# Nanobody design against a DUF1311 domain-containing protein

The target is a DUF1311 domain-containing protein from Pseudomonadota.

Target sequence: MRHGFLCAVATLPWLVSPAAAQSIPRYEVTAYCQQVADVSGGSSMIYNGCMKMEQEAYDTLKTSWPGIPSRMRTYCDDVGKVSGGSYSILKGCLDMESDAAANKQEFKY

Starting nanobody, numbered sequentially along the chain: QVQLVESGGGLVQVGGSLRLSCVVSGSIFGFYSVGWYRQAPGKRREMVADIYANGATLYAGSVKGRFTISRDNAKKTSYLQMNNVKPEDTGVYYCRLWNWDTYWGQGTQVTVSS

Co-folded model of the target and the binder:
């Protein structure tokens, strides 16, 4: 019997997932803002204000997202997801991380 | 316009409890997330806990299980309940009111003594 060739299992190591990290994450903004309104008494004014703030944050971040360091994007996306997904929360995290990176603590003897 | 006033700091023994308050005026509080941060002498300000406008929370690993953040939108107030405090919890505690804007309070001192 001449067919003893087992094809090697093509277990390609997934070394990099570059494309997934380059797009701004997609959050369920409507669900987030409904939750904000519900906590604040169910007000349509609060819902609409939340949606406007989320849109502003998204529009700002959409432009800047590719230039944000990968570690910062990953960390702050995790923070944004804990809230259920908010671009205002994502932006607030990124602003704090950017300030910290620009103002690193010095040690003095 | 927007003002944040922290209170409730002071001296507390190791293992004790303390409750901090942050009262906010001049804003629609329900739009904002609230963060508590702390700064020990010679160290950078670090995140302690966040409570988001939808009520979800996030804690630093060093305080998880010991500290509880909460908010009362009717009183425009956030609370940080500090239980089982440790010497490393010593520092100035600041509240942060934020979404796309950020506002800080002046801070309240917490000192944990043995």

All structures and binding effects here are computed predictions, with no experimental measurement behind them.

## Trial 1: Asn54Arg

With Asn54Arg, predicted affinity is lower than for the starting design, which remains the parent. In CDR2, Asn54 lies against target Tyr32, Gln35 and Val36 and hydrogen-bonds to Gln35 and the Ser83 backbone. The variant has no reliable pose, but arginine may be too long for this site.

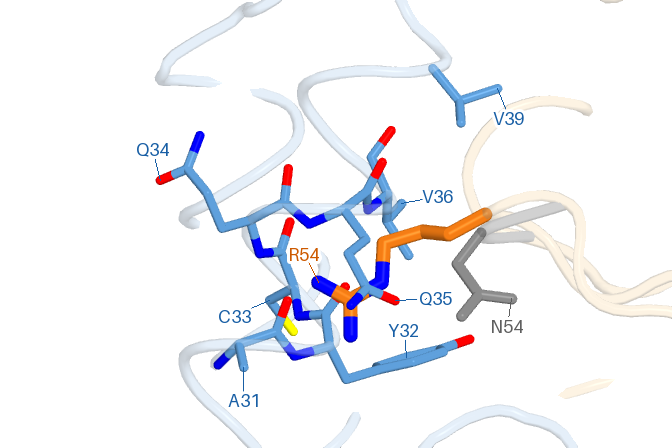
Asn54Arg overlaid on the parent's pose near target Tyr32, Gln35 and Val36, with the old side chain gray, the new one orange and target residues blue. Throughout, dashed lines are the polar contacts of just the one model drawn; some don't hold up in repeat predictions, and the text doesn't count them.

## Trial 2: Phe31Gln + Tyr52Ile + Thr57Val

Phe31Gln + Tyr52Ile + Thr57Val is predicted to impair binding greatly. In the parent, CDR1's Phe31 covers target Ile46, Gly49 and Met53, CDR2's Tyr52 meets Ser83 and Ile89, and Thr57 only grazes Val82. The variant cannot be placed confidently. Losing aromatic packing could be responsible, though no change is isolated.

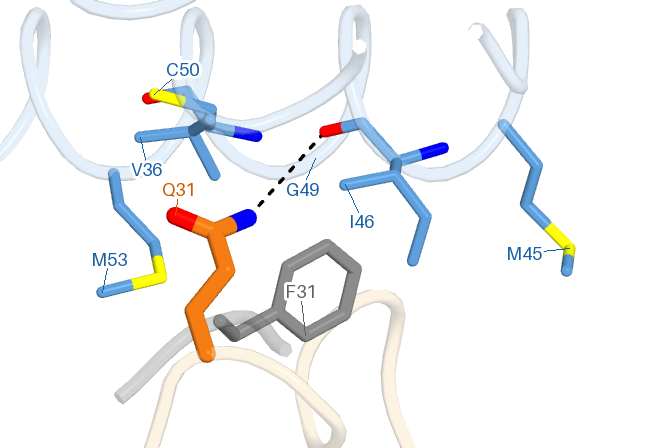
Phe31Gln near target Ile46, Gly49 and Met53.

## Trial 3: Thr57Asn

Thr57Asn leaves predicted affinity about the same and is not kept. Either side chain just brushes target Val82, suggesting that this position contributes little.

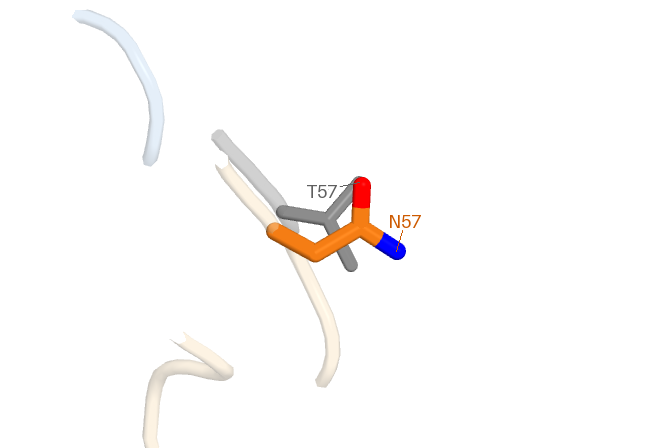
Thr57Asn, with no target residue close enough to draw.

## Trial 4: Phe31Leu

Predicted affinity is higher with Phe31Leu, and this design becomes the parent. Leucine retains target Ile46, Gly49 and Met53 and also reaches Cys50, while binder Asn99 gains a hydrogen bond to target Ser88. Leucine probably fits this nonpolar helix face more closely than a rigid ring does.

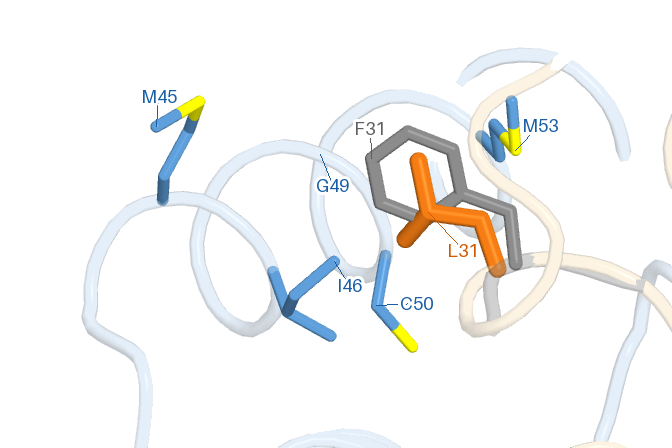
Phe31Leu beside target Ile46, Gly49, Cys50 and Met53.

## Trial 5: Asn54Ser

Asn54Ser makes predicted affinity much lower. Serine still touches target Tyr32 and bonds to the Ser83 backbone, but it stops packing against Gln35 and Val36 and bonds to Gln35 through its own backbone. Elsewhere, binder Arg44 leaves target Asn103, binder Leu58 leaves Val79, and Asn99 loses its bond to Ser88. Hydrogen bonds at position 54 seem unable to replace the lost packing.

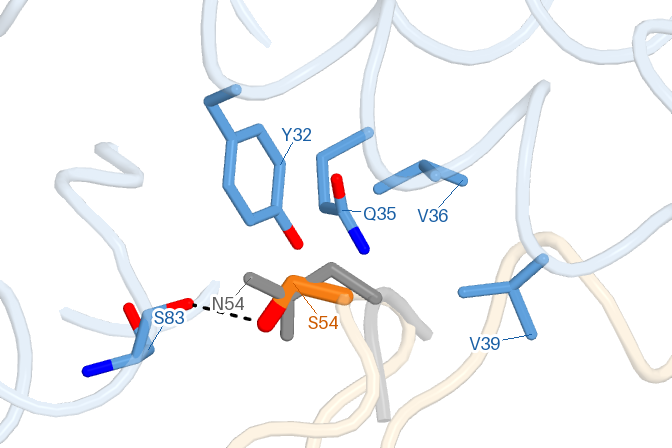
Asn54Ser near target Tyr32, Gln35, Val36 and Ser83.

## Trial 6: Asn54Glu

For Asn54Glu, predicted affinity is far lower. No dependable pose emerges to compare with asparagine's. A longer, charged side chain may be hard to accommodate against target Tyr32 and Val36, as with arginine.

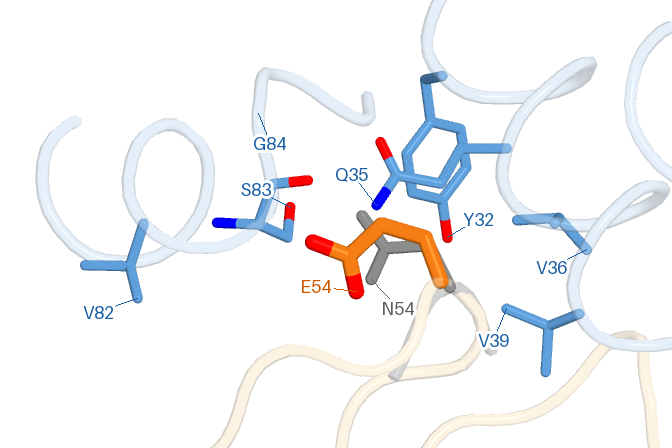
Asn54Glu near target Tyr32, Gln35, Val36 and Ser83.

## Trial 7: Asn99Ile

Asn99Ile, in CDR3, is predicted to impair binding. Isoleucine keeps the contact with target Met53 and touches Ser88, but its side chain cannot hydrogen-bond there. Binder Asn73 gains a bond to target Ser40, while binder Leu58 and Trp104 lose target Val79 and Met96, respectively. The site may prefer a compact polar residue.

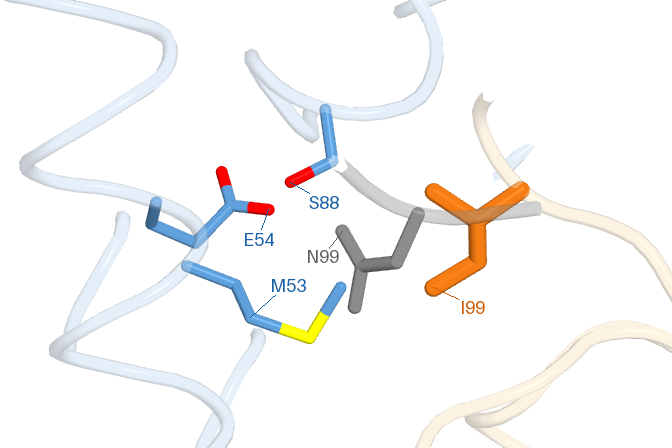
Asn99Ile beside target Met53, Glu54 and Ser88.

## Trial 8: Tyr32Ile

Predicted affinity is essentially unchanged by Tyr32Ile in the binder's CDR1, so the parent stays. The tyrosine rests on target Met53, whereas isoleucine finds no consistent partner. Binder Arg44 loses target Asn103 and binder Asn99 loses its Ser88 bond. A new contact between binder Trp98 and target Cys93 may offset these losses.

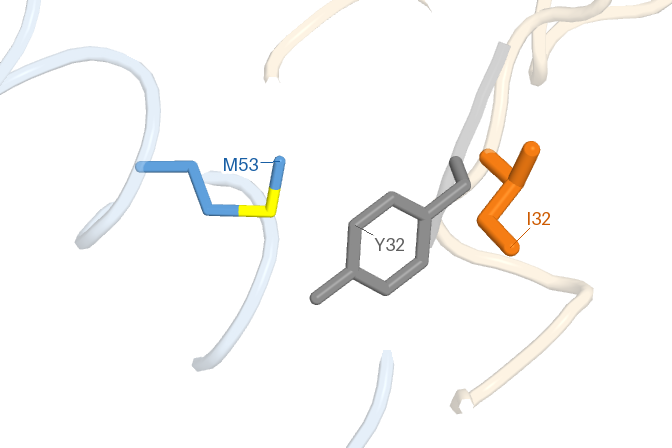
Binder Tyr32Ile near target Met53.

## Trial 9: Trp100Gly

Trp100Gly is predicted to improve binding and is carried forward. The CDR3 tryptophan lies against target Glu56 and Lys91. Glycine gives up that packing and hydrogen-bonds to Lys91 through its backbone. Removing a bulky ring from between charged residues may let the main chain approach the target.

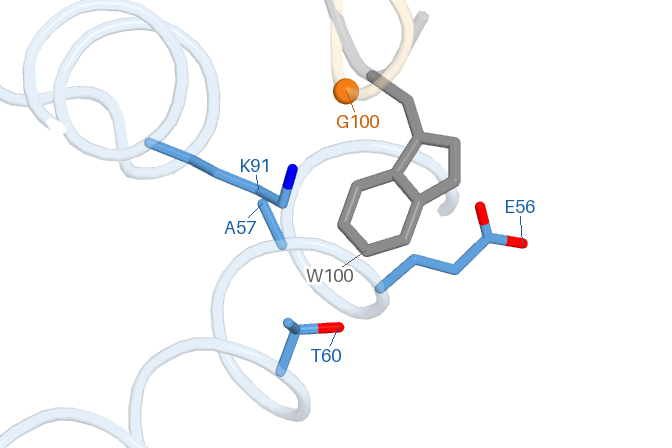
Trp100Gly near target Glu56, Ala57, Thr60 and Lys91.

## Trial 10: Tyr52Phe + Asn54Pro + Ala56Arg

Together, Tyr52Phe + Asn54Pro + Ala56Arg give higher predicted affinity, and all enter the parent. Phe52 keeps target Ser83 and Ile89 and adds Val79 and Val82, a nonpolar patch that plausibly suits a ring without a hydroxyl. Pro54 preserves the packing on target Tyr32, Gln35 and Val36 without asparagine's hydrogen bonds. Arg56 lies along target Ser83 and Gly84, where alanine only skimmed Val82 and Ser83.

Binder Leu58 loses target Val79, but Asn99 now packs against target Ser88, and Gly100 forms a backbone-to-backbone hydrogen bond with it. The gain cannot be assigned to any single change.

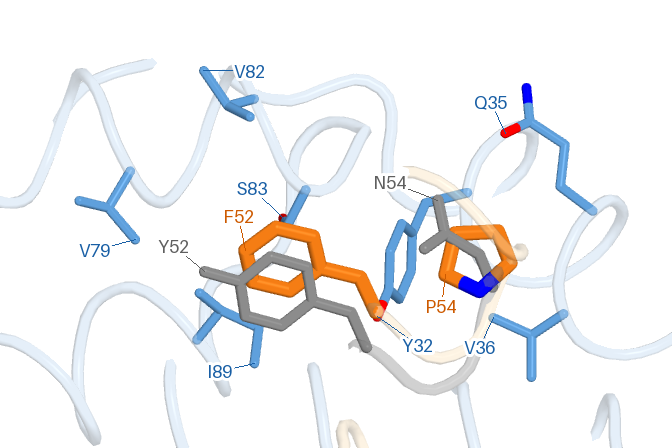
Asn54Pro and Tyr52Phe among target Tyr32, Gln35, Val36, Val79, Val82, Ser83 and Ile89.

## Trial 11: Asn99Phe

Predicted affinity is lower with Asn99Phe. The ring extends asparagine's contacts with target Met53 and Ser88 to Tyr32, Cys50, Glu54 and Ile89. However, binder Leu31 and Tyr32 both lose target Met53, and binder Arg44 loses Gln105. Phenylalanine appears to win its contacts by displacing CDR1.

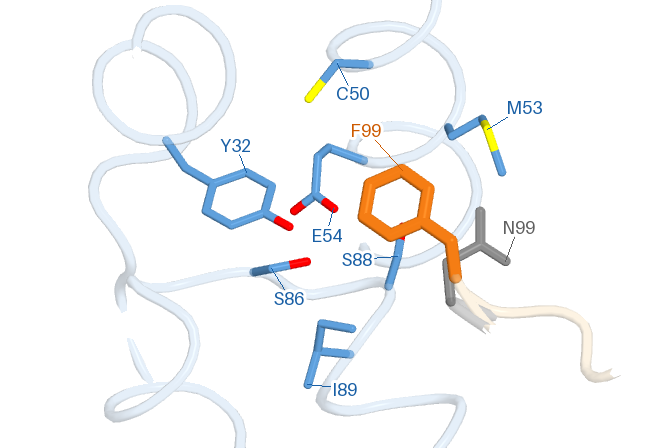
Asn99Phe among target Tyr32, Cys50, Met53, Glu54, Ser88 and Ile89.

## Trial 12: Gly30Val + Arg56Ser + Thr57Asn

With Gly30Val + Arg56Ser + Thr57Asn, predicted affinity is much lower. In the parent, Gly30 grazes target Val36 and Ser40, Arg56 rests on Ser83 and Gly84, and Thr57 brushes Val82. The variant's placement is uncertain. Thr57Asn alone was neutral in an earlier parent, so crowding at position 30 or lost reach at 56 is the likelier cause.

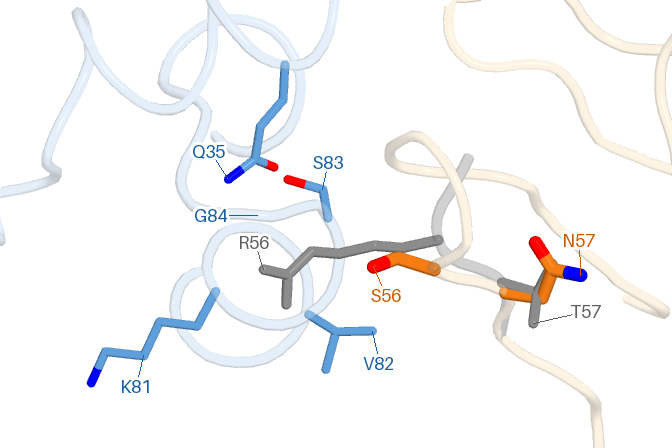
Arg56Ser and Thr57Asn overlaid on the parent's pose near target Val82, Ser83 and Gly84.

## Trial 13: Leu31Ile + Phe52Tyr + Gly100Trp

Leu31Ile + Phe52Tyr + Gly100Trp is predicted to impair binding severely. Ile31 touches the same residues as leucine, but Tyr52 loses target Val79 and Val82. Trp100 trades the backbone bonds to target Ser88 and Lys91 for packing on Met53, Glu56 and Lys91.

Binder Arg56 leaves target Ser83 and bonds to the Val82 backbone, and binder Asn73 bonds to Ser40. Meanwhile, binder Leu58 loses target Val82, and binder Arg96 loses its bond to the Gly92 backbone. The contacts point toward positions 52 and 100, without separating their effects.

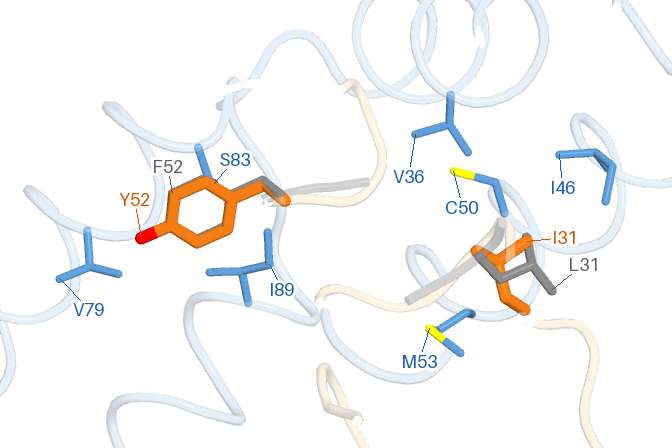
Leu31Ile and Phe52Tyr near target Ile46, Cys50, Met53, Val79, Ser83 and Ile89.

## Trial 14: Arg96Glu

Arg96Glu leaves predicted affinity far lower. In the parent, this CDR3 arginine hydrogen-bonds to the backbone of target Gly92. Glutamate is shorter, oppositely charged and unable to donate that bond, which may explain why no reliable pose is found.

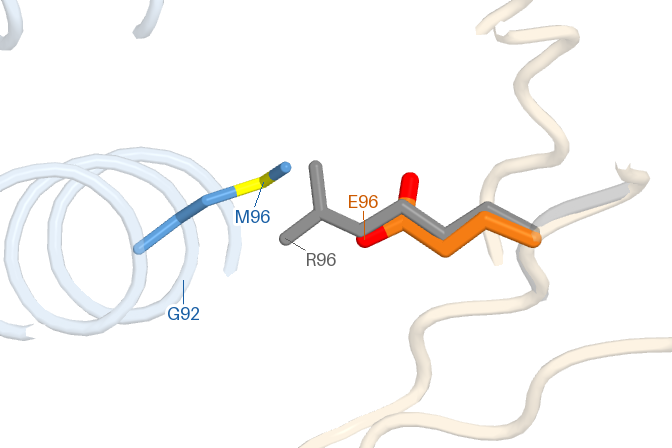
Arg96Glu overlaid on the parent's pose near target Gly92 and Met96.

## Trial 15: Leu31Phe

Leu31Phe is predicted to impair binding. The ring keeps target Ile46 and Met53 but misses Gly49 and Cys50. Binder Asn99 also loses target Met53, and binder Arg44 loses Gln105. The preference for leucine in trial 4 therefore holds in this parent too.

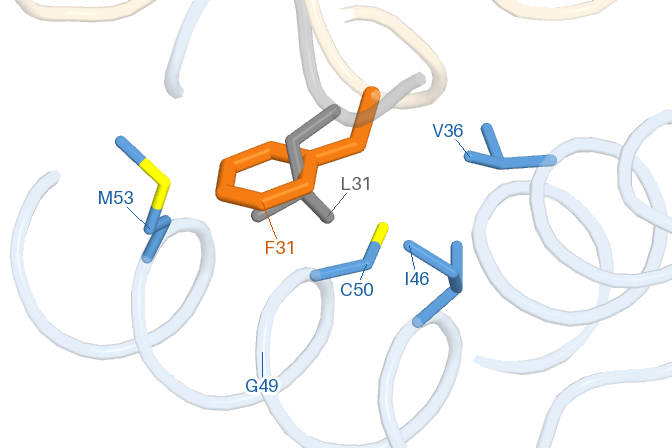
Leu31Phe beside target Ile46, Gly49, Cys50 and Met53.

## Trial 16: Tyr32Ile

In the current parent, binder Tyr32Ile makes predicted affinity much lower. The tyrosine still rests on target Met53, and the variant cannot be placed with confidence. The same change was neutral in trial 8, so the altered CDR2 and CDR3 may depend more on this ring, though the contacts do not show why.

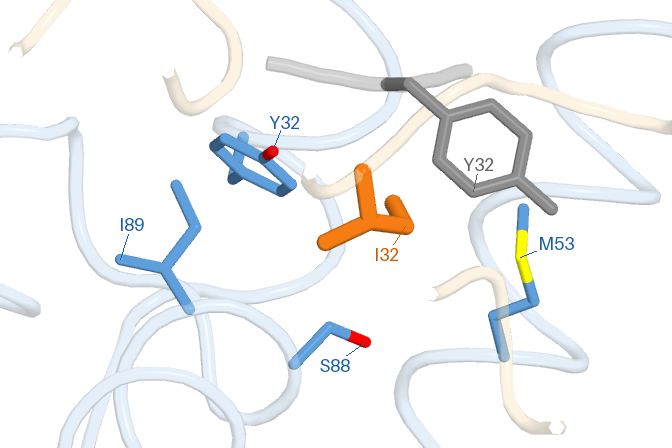
Binder Tyr32Ile near target Tyr32, Met53, Ser88 and Ile89.

## Trial 17: Gly100Ser

Predicted affinity is higher with Gly100Ser, which is kept. Serine retains the backbone-to-backbone bond with target Ser88 and loses the bond to Lys91, so the contacts do not explain the gain. Serine may steady the loop better than glycine while avoiding tryptophan's bulk.

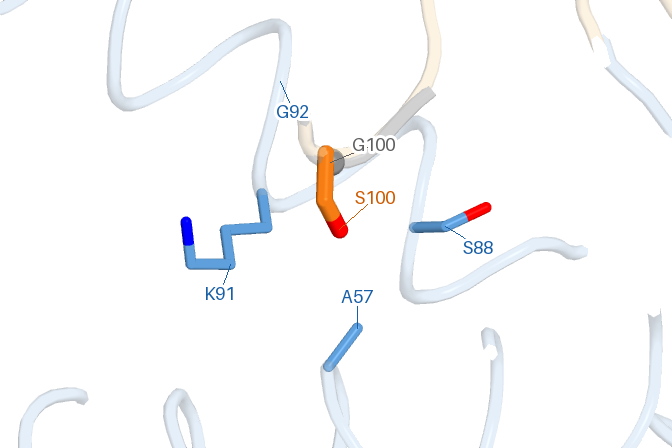
Gly100Ser near target Ala57, Ser88, Lys91 and Gly92.

## Trial 18: Leu31Asn

Leu31Asn is predicted to impair binding, and the parent stays. Asparagine touches target Ile46 and Met53 but loses Gly49 and Cys50. Although similar to leucine in size, its polar amide probably suits this hydrophobic surface poorly.

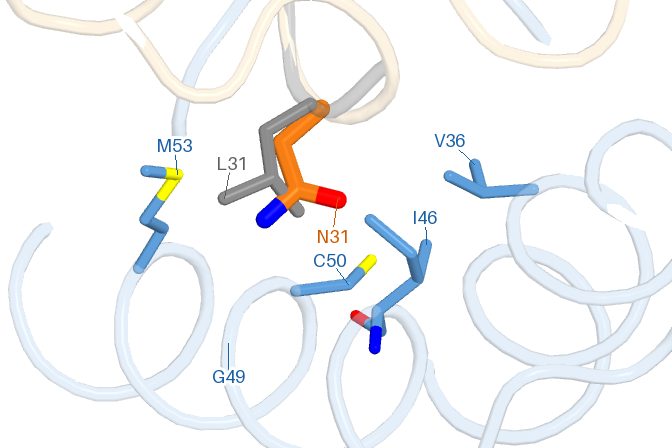
Leu31Asn beside target Ile46, Gly49, Cys50 and Met53.

## Best design

The best design comes from trial 17 and carries Phe31Leu + Tyr52Phe + Asn54Pro + Ala56Arg + Trp100Ser. Its predicted affinity is far higher than the start's, and its interface is modelled with confidence.

Final sequence: QVQLVESGGGLVQVGGSLRLSCVVSGSIFGLYSVGWYRQAPGKRREMVADIFAPGRTLYAGSVKGRFTISRDNAKKTSYLQMNNVKPEDTGVYYCRLWNSDTYWGQGTQVTVSS

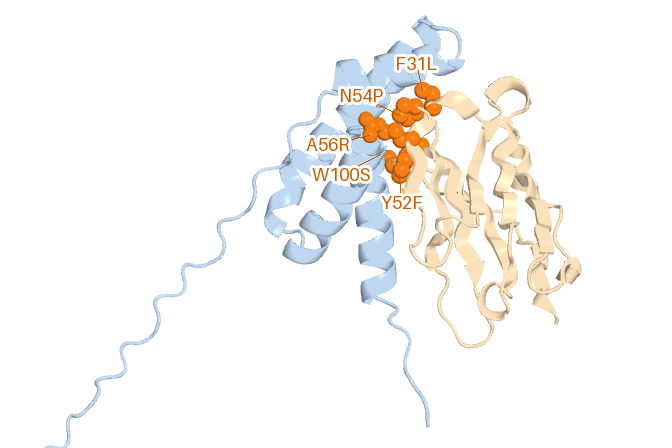
The final complex, with the target pale blue, the binder pale orange and side chains that differ from the start as orange spheres.

## What the target wants

The predictions favor close nonpolar packing on the target's helices. In CDR1, leucine at 31 covers target Ile46, Gly49, Cys50 and Met53, with binder Tyr32 also on Met53. In CDR2, they favor Phe52 on the target's Val79, Val82 and Ile89 patch, compact Pro54 against target Tyr32, Gln35 and Val36, and Arg56 along Ser83 and Gly84, though only as a set.

In CDR3, they favor Asn99 beside target Met53 and Ser88, a small residue at 100 whose backbone can bond to Ser88, and keeping Arg96. Binder Trp98 on target Ile89 and Gly92, Ala53 on Val36, Leu58 on Val82, and framework Tyr37 and Trp104 on Met96 complete the interface but are never varied.

The predictions argue against phenylalanine or asparagine at 31, isoleucine at 32 in the later design, serine or long charged residues at 54, glutamate at 96, large hydrophobic residues at 99 and tryptophan at 100.